# Minibinder design against CutA

The target is the divalent cation tolerance protein CutA from Actinospica.

Target sequence: MDDCVMIIAGFPSEDDAHSAVHAAVADEAAARARLLGKRLTTWRGPDGRTTEEFEWTAAFETVILKRADVAGLIRRFHGNADTAACASVRNGESDYQTWVHSATGT

Starting binder sequence: SFSFEDYEKYEDVFDKLIKLARRLGKASELDVPAEYLDEIGEYLKKNPDKDPKEILEYLKENFGVKIYILN

Computed backbone of the complex, before any changes:
Amino acid sequence: MDDCVMIIAGFPSEDDAHSAVHAAVADEAAARARLLGKRLTTWRGPDGRTTEEFEWTAAFETVILKRADVAGLIRRFHGNADTAACASVRNGESDYQTWVHSATGT
Amino acid sequence: SFSFEDYEKYEDVFDKLIKLARRLGKASELDVPAEYLDEIGEYLKKNPDKDPKEILEYLKENFGVKIYILN
Repeated sequence: MDDCVMIIAGFPSEDDAHSAVHAAVADEAAARARLLGKRLTTWRGPDGRTTEEFEWTAAFETVILKRADVAGLIRRFHGNADTAACASVRNGESDYQTWVHSATGT
Repeated sequence: SFSFEDYEKYEDVFDKLIKLARRLGKASELDVPAEYLDEIGEYLKKNPDKDPKEILEYLKENFGVKIYILN
């Protein structure tokens, strides 16, 4: 049974995040997808100025075999496709893996 | 194993990783080993203004981070 992966992504709008979350589960690409909420992101731009931007964060729980499918949905539904970004972490719990595989048809 | 309760503990680290991926200028995914989340978090906290490409190289070399370009 393959390891599972949790994928965390930020979206530029709530509608984008909601569409991605809904599509991921409806397509069986993820066993569960959660809209986690709005976050203020702050960073220093190339001109040295502080930039602030709101993002809507979502979490996707899937199997390694479907990692790329979820990442593709994230990019597809992201309003700024060239800046679509996510982070993933592998999860190996046995009972959890069984549930995720069942929910994704794997 | 890494659960959603573990994610809540590391929310700030994932926020920083997503921000790093976005600063690379291409649609991308950063894949991190759960066992290095503490060390990754400390490095990112100590190096907030470092060039994102330098940060990524350090994470790849020392903590097994991988990058995938999204198509």

Every structure here is a model, and every outcome reflects a computed assessment of the interface rather than a measured affinity.

## The first helix, the first strand and nearby loops

Trial 1 evaluates R22K+A27K for its effect on binding, and the predicted call is unfavorable. In the binder's first helix, K22 keeps the arginine's packing on target W43 and its salt bridges to target E53 and E55. In the following loop, A27 hydrogen-bonds backbone to backbone with target D82 and packs on target A84. K27 loses both contacts and brings a positive charge near target R75. Repulsion is a plausible cost, although the two substitutions are not separated. The starting design remains the running best.

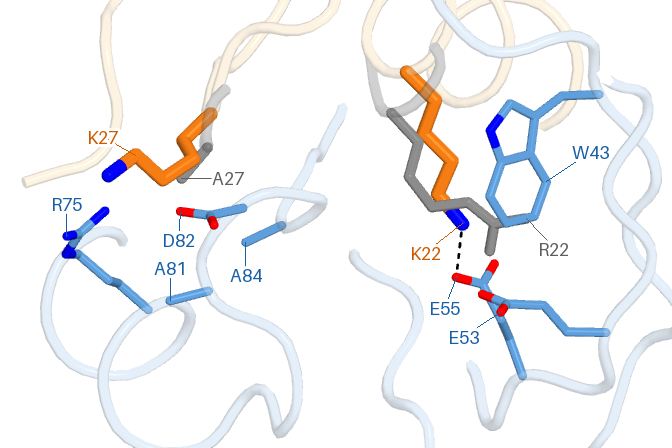
R22K+A27K near target W43, E53, E55, R75 and D82, with old side chains in gray, new ones in orange and target residues in blue. Here and below, any dashes link polar atoms that lie close in one sampled model; some don't hold up in repeat predictions, and the text doesn't count them.

In trial 2, the complex with the binder bearing V32Y+L70M is likely looser than with the running best. Y32, in the first strand, trades packing on target V89 for A87 and S88. M70, near the binder's C terminus, extends beyond target R75 to A71, I74 and A84 through C86. Meanwhile, binder F14 and L17 lose their packing on target A87. The bulky tyrosine may be crowding the helix away, so that gains in one place are paid for in another.

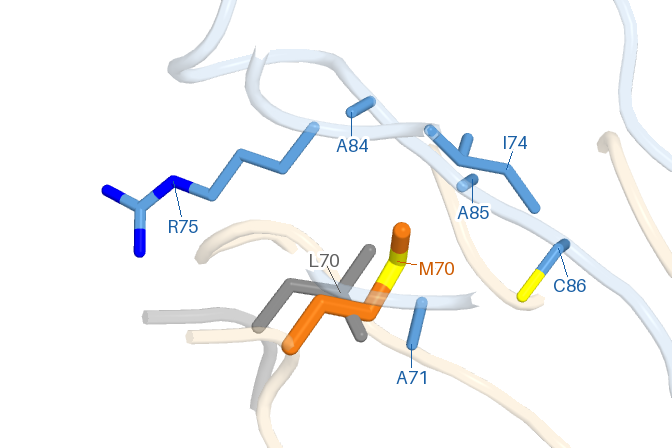
L70M among target A71, I74, R75, A84, A85 and C86.

Carrying K26L, the modelled complex of trial 3 appears about as stable as the running best. Lysine and leucine alike only graze target D82 and A84 from this loop position. Such a peripheral side chain seems to contribute little whether charged or hydrophobic, and K26 stays.

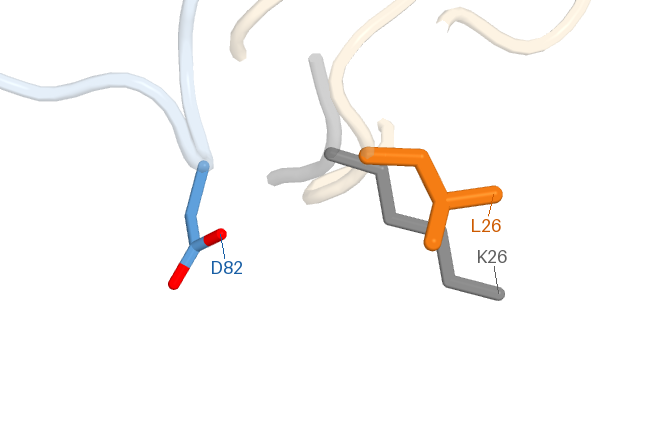
K26L beside target D82.

## Polar residues along the first helix

The D15L variant of trial 4 is predicted to be a much weaker binder than the running best, and it cannot be placed reliably on the target. D15 makes only marginal contact with target R39, which hardly explains so large an effect. One possibility is that a negative charge suits the surroundings of that arginine much better than a hydrophobic group does.

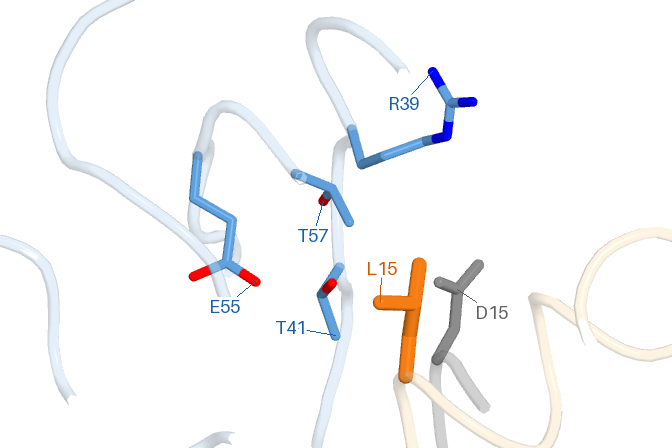
D15L with target R39, T41, E55 and T57.

Trial 5 tests K19S, and the predicted effect on binding is favorable. K19 packs on target T41 and hydrogen-bonds to the backbone of target T42, whereas S19 has no persistent contact. Elsewhere, binder L70 gains packing on target A84, while F2 and Y7 each lose a packing contact. These changes do not account for the improvement, though holding a long, flexible lysine in place may cost more than it returns. K19S enters the running best.

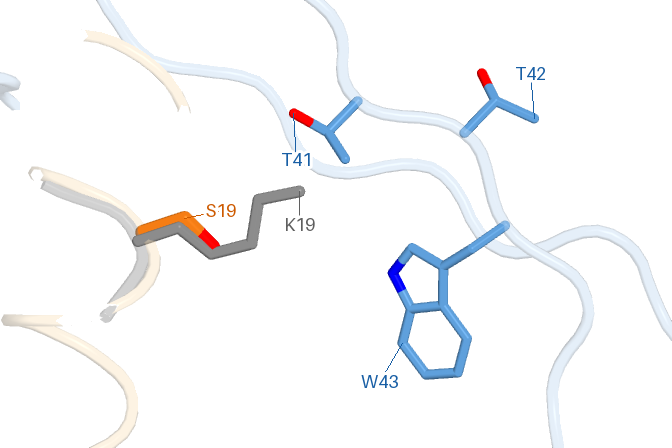
K19S next to target T41, T42 and W43.

With E11L+L70G in trial 6, the complex is likely looser than with the running best. L11 still lies against target R39 but cannot form the glutamate's salt bridge, and binder D12 pairs with the arginine instead. G70 gives up the leucine's packing on target R75, A84 and C86, along with a backbone hydrogen bond to R75. Either the lost charge or the vacated hydrophobic patch could be responsible.

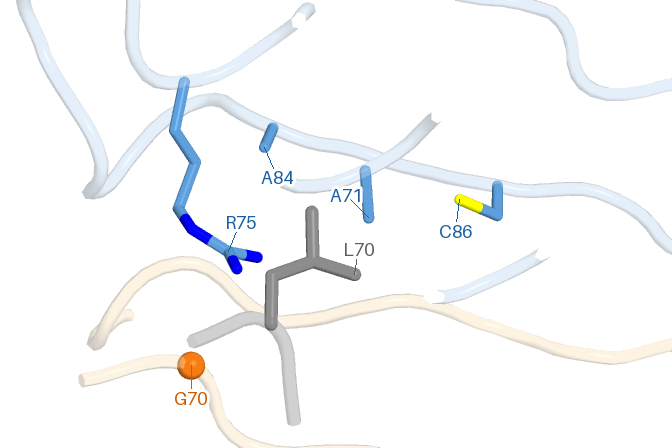
L70G with target A71, R75, A84 and C86.

## Strand and helix against the target's sheet

Carrying E29D, the complex in trial 7 is predicted to be about as stable as the running best. The shorter aspartate, in the binder's first strand, preserves the salt bridge to target R67, the packing on C86 and hydrogen bonding to S88. The acidic group therefore seems to matter more than its exact reach. E29 is retained.

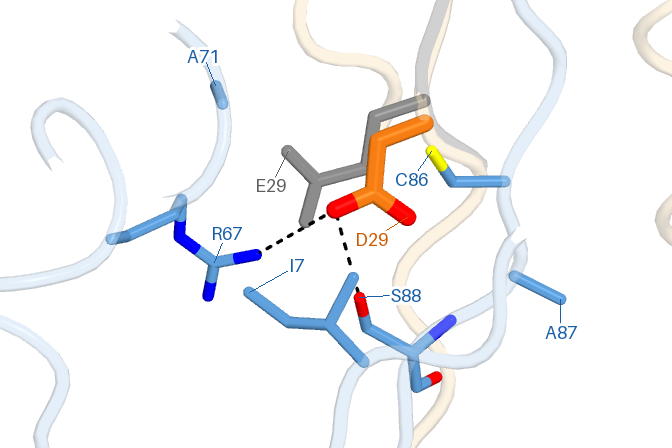
E29D near target R67, C86 and S88.

The F14A+A21R variant of trial 8 is expected to bind far more weakly than the running best, and no dependable complex emerges. Both sites are in the first helix. F14 packs on target I8 and V89, and alanine removes the ring that covers this hydrophobic surface. A21 just brushes target A85 and C86, where there may be little room for a long, charged arginine. Either change could be enough to disturb docking.

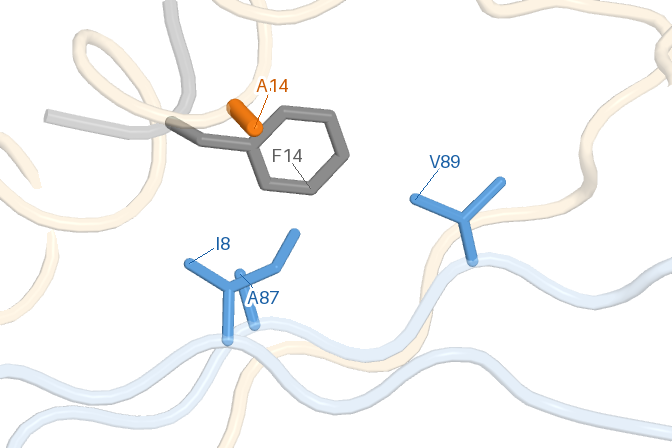
F14A with target I8, A87 and V89.

Trial 9 examines L30G, and the computed call is strongly unfavorable. L30 pairs through its backbone with target C86 and S88, joining the binder's strand to the target's sheet. G30 keeps only the bond to S88, and binder A27 also loses its hold on target D82. Glycine is flexible and a poor strand former, which suggests that a side chain can matter by steadying the backbone even when the backbone makes the contacts.

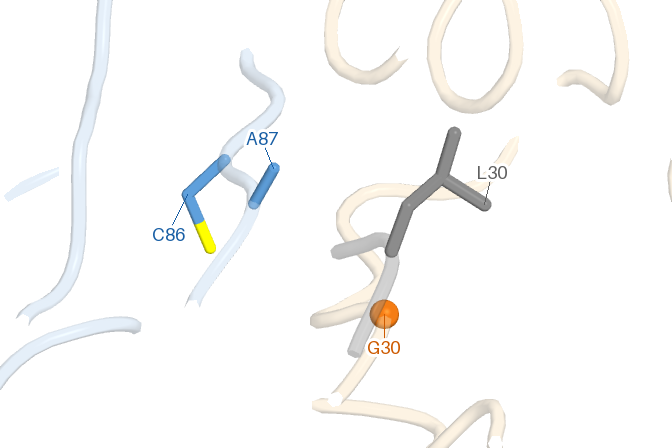
L30G alongside target C86 and A87.

In trial 10, the binder bearing A21K+Y68I likely forms a much looser complex than the running best. K21 reaches the backbone of target D82 and packs on T83. I68, in the second strand, keeps the tyrosine's contact with target R67 and adds C86. However, the whole binder shifts: its V32 now pairs with target C86 and its A34 with S88, while F2 and F4 lose contacts with target N91 and L36. As in trial 8, a long side chain at position 21 may not fit, but it is again accompanied by a second substitution.

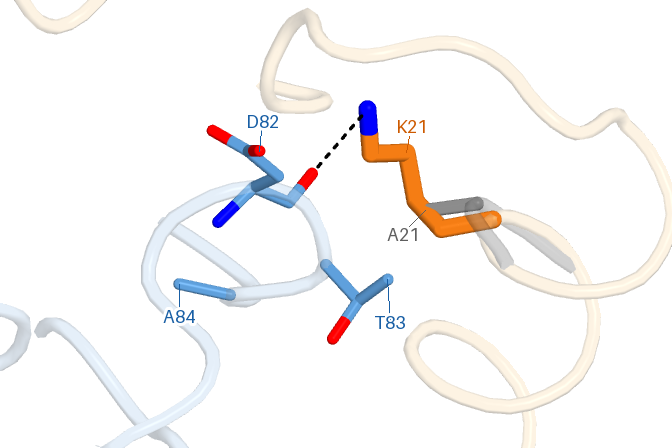
A21K near target D82, T83 and A84, with the old binder laid onto the new pose.

Carrying F14K+R22M, the complex in trial 11 is predicted to be far less stable than the running best, with no trustworthy binding arrangement. Lysine puts a charge where F14 meets the hydrophobic target residues I8 and V89. Methionine cannot replace the salt bridge from R22 to target E55. Both changes are poor chemical matches, and their separate costs are unknown.

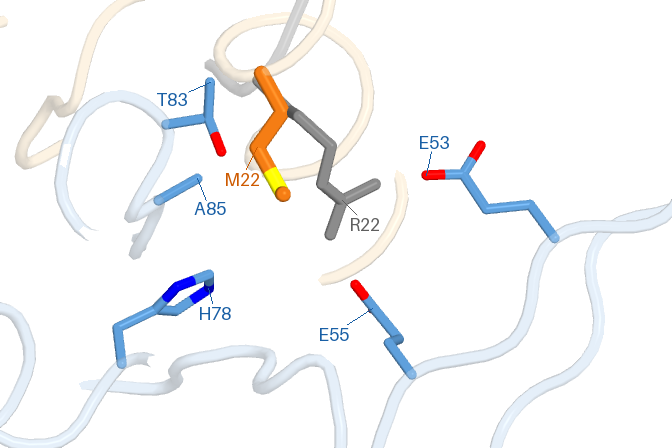
R22M near target E53, E55, H78, T83 and A85, with the variant laid onto the earlier design's pose.

## The rim of the interface

The D31T+G64D variant of trial 12 is predicted to be a stronger binder than the running best. T31 preserves the aspartate's hydrogen bond to target S88, and adds packing and a backbone hydrogen bond to target R90. In a binder loop, G64 has no lasting contact, but D64 forms both a salt bridge and a backbone hydrogen bond with that same arginine. The pair appears to surround R90 more completely, and threonine also suits a strand. Neither substitution can take the credit alone, and both are carried forward.

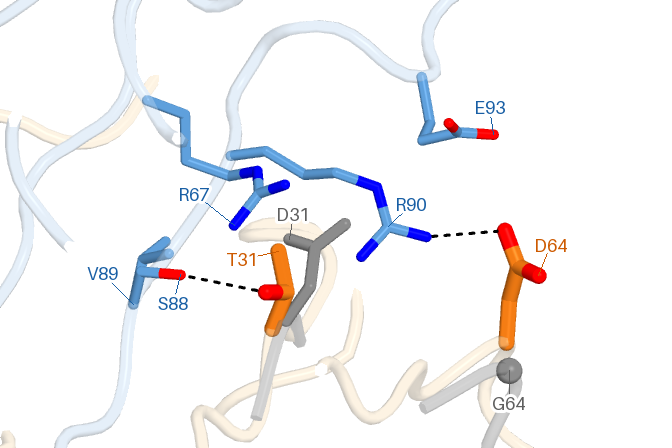
D31T+G64D with target R67, S88, V89, R90 and E93.

For R22A+A27Q in trial 13, the predicted effect on binding is strongly unfavorable. A22 gives up the packing on target W43 and the salt bridge to E55. Q27 hydrogen-bonds to target R75 but loses the alanine's contacts with D82 and A84, and binder S28 loses its backbone bond to target A84. Together with trial 1, this suggests that arginine at 22, a small residue at 27, or both help to seat this end of the binder.

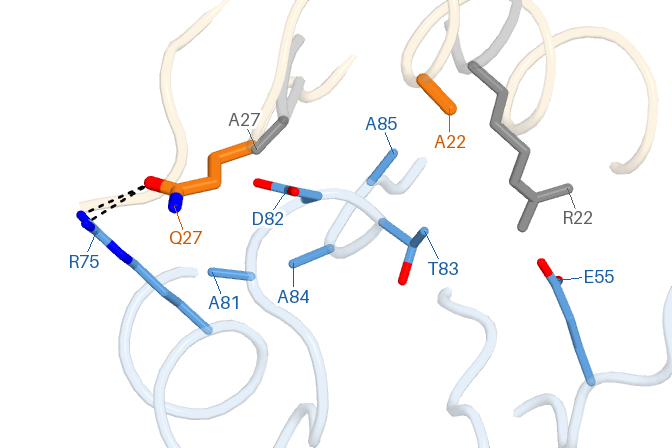
R22A+A27Q near target E55, R75, A81, D82 and A84.

The complex bearing F4Y+P33E in trial 14 is likely looser than with the running best. At the start of the first helix, F4 packs on target M6, R34, L36 and A59, but Y4 keeps only R34 and L36. Its hydroxyl may fit poorly on this largely nonpolar patch. In the first strand, E33 adds a salt bridge to target R90, yet binder A34 and D64 lose their backbone bonds to that residue. A new charge pair thus need not bring a net gain.

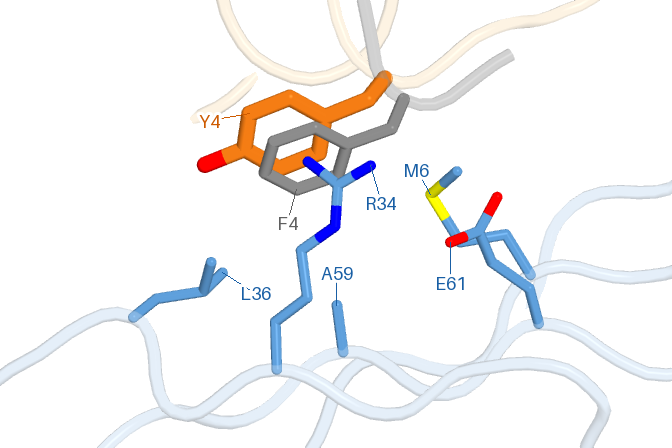
F4Y among target M6, R34, L36, A59 and E61.

## The strand pairing and its neighbors

With S28A in trial 15, the modelled complex appears as stable as the running best. Both residues bond through the backbone to target A84 and C86, so the serine hydroxyl seems dispensable. The substitution is not carried forward.

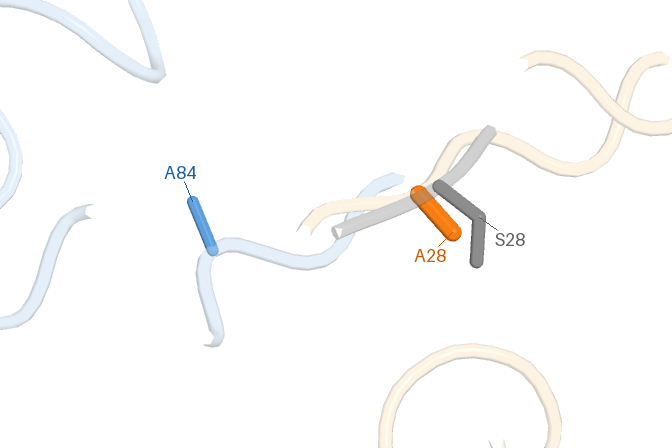
S28A beside target A84.

The S28V+L30I variant of trial 16 is expected to bind more strongly than the running best. I30 keeps the backbone bonds to target C86 and S88, while V28 keeps the one to C86 and loses A84. Binder F14, R22 and L70 gain contacts with target S88, T83 and A85, respectively, though a few other contacts disappear. Valine and isoleucine branch at the β carbon and favor an extended backbone, so they may hold the strand ready for pairing. Both join the running best.

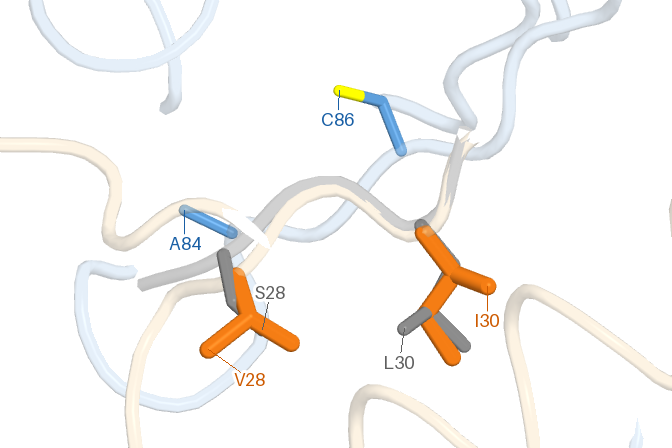
S28V+L30I alongside target A84 and C86.

Trial 17 evaluates F14Y+V32D, and the predicted call is strongly unfavorable, with no credible placement of the binder. F14 packs on target I8 and A87 through V89. V32 also packs on target V89, while its backbone pairs with S88 and R90. The substitutions bring a hydroxyl and a charge into this hydrophobic center, where neither is likely to find a partner, and aspartate is also poorly suited to a strand. Their contributions cannot be separated.

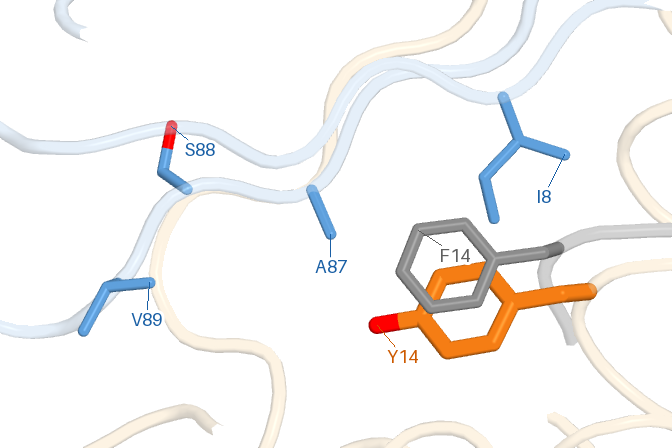
F14Y with target I8, A87, S88 and V89.

In trial 18, the complex with the binder bearing R22K+I30L is likely looser than with the running best. K22 retains the contacts with target W43, E55 and the T83 backbone, and adds a salt bridge to E53. L30 makes the same backbone bonds as I30, although binder F14 loses its packing on target S88. The contacts offer little explanation. The result is consistent with a preference for arginine at 22 or β branching at 30, without establishing either.

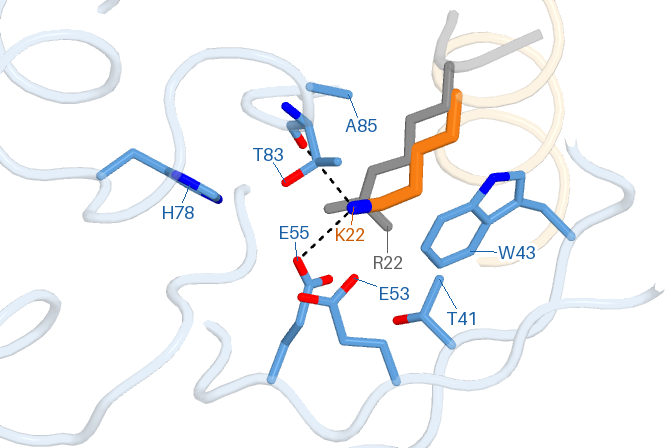
R22K near target T41, W43, E53, E55 and T83.

## The whole interface

The best design overall comes from trial 16 and carries K19S, S28V, L30I, D31T and G64D. It is predicted to bind far better than the starting design, and its interface is modelled with confidence.

Final binder sequence: SFSFEDYEKYEDVFDKLISLARRLGKAVEITVPAEYLDEIGEYLKKNPDKDPKEILEYLKENFDVKIYILN

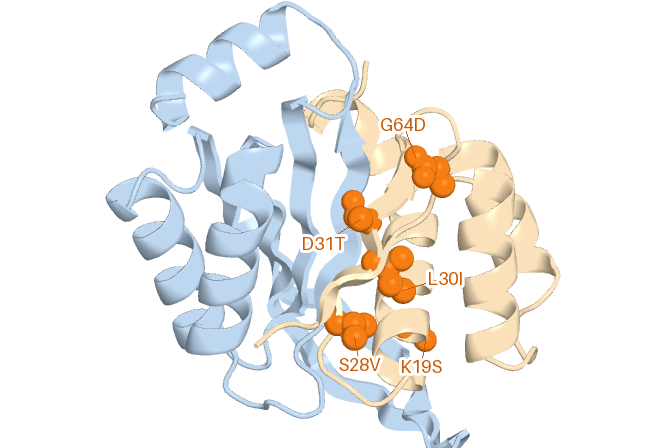
The final complex, with the target in pale blue, the binder in pale orange and the side chains that differ from the start as orange spheres.

The predictions favor a binder that extends the target's sheet, with binder residues 28 to 34 running along target C86 to R90. Strand-forming side chains suit this segment, as in the combination of V28, I30, T31 and V32, and glycine at 30 is to be avoided. Beside the strand, the models favor nonpolar packing: binder F14 on target I8, A87 and V89, binder F4 on target M6, L36 and A59, and binder L70 near target R75 and A84 to C86.

Around this center, the favored designs match the target's charges. Binder E11 and D15 meet target R39, an acid at binder 29 meets target R67, binder D64 meets target R90, and binder R22 meets target E55 while resting on W43. Serine is preferred to lysine at binder 19, whereas position 26 accepts either lysine or leucine.

The predictions argue against leucine at binder 15. Less firmly, because the evidence comes from paired substitutions, they also argue against long side chains at 21 and 27 and against replacing F4, F14 or V32 with more polar residues.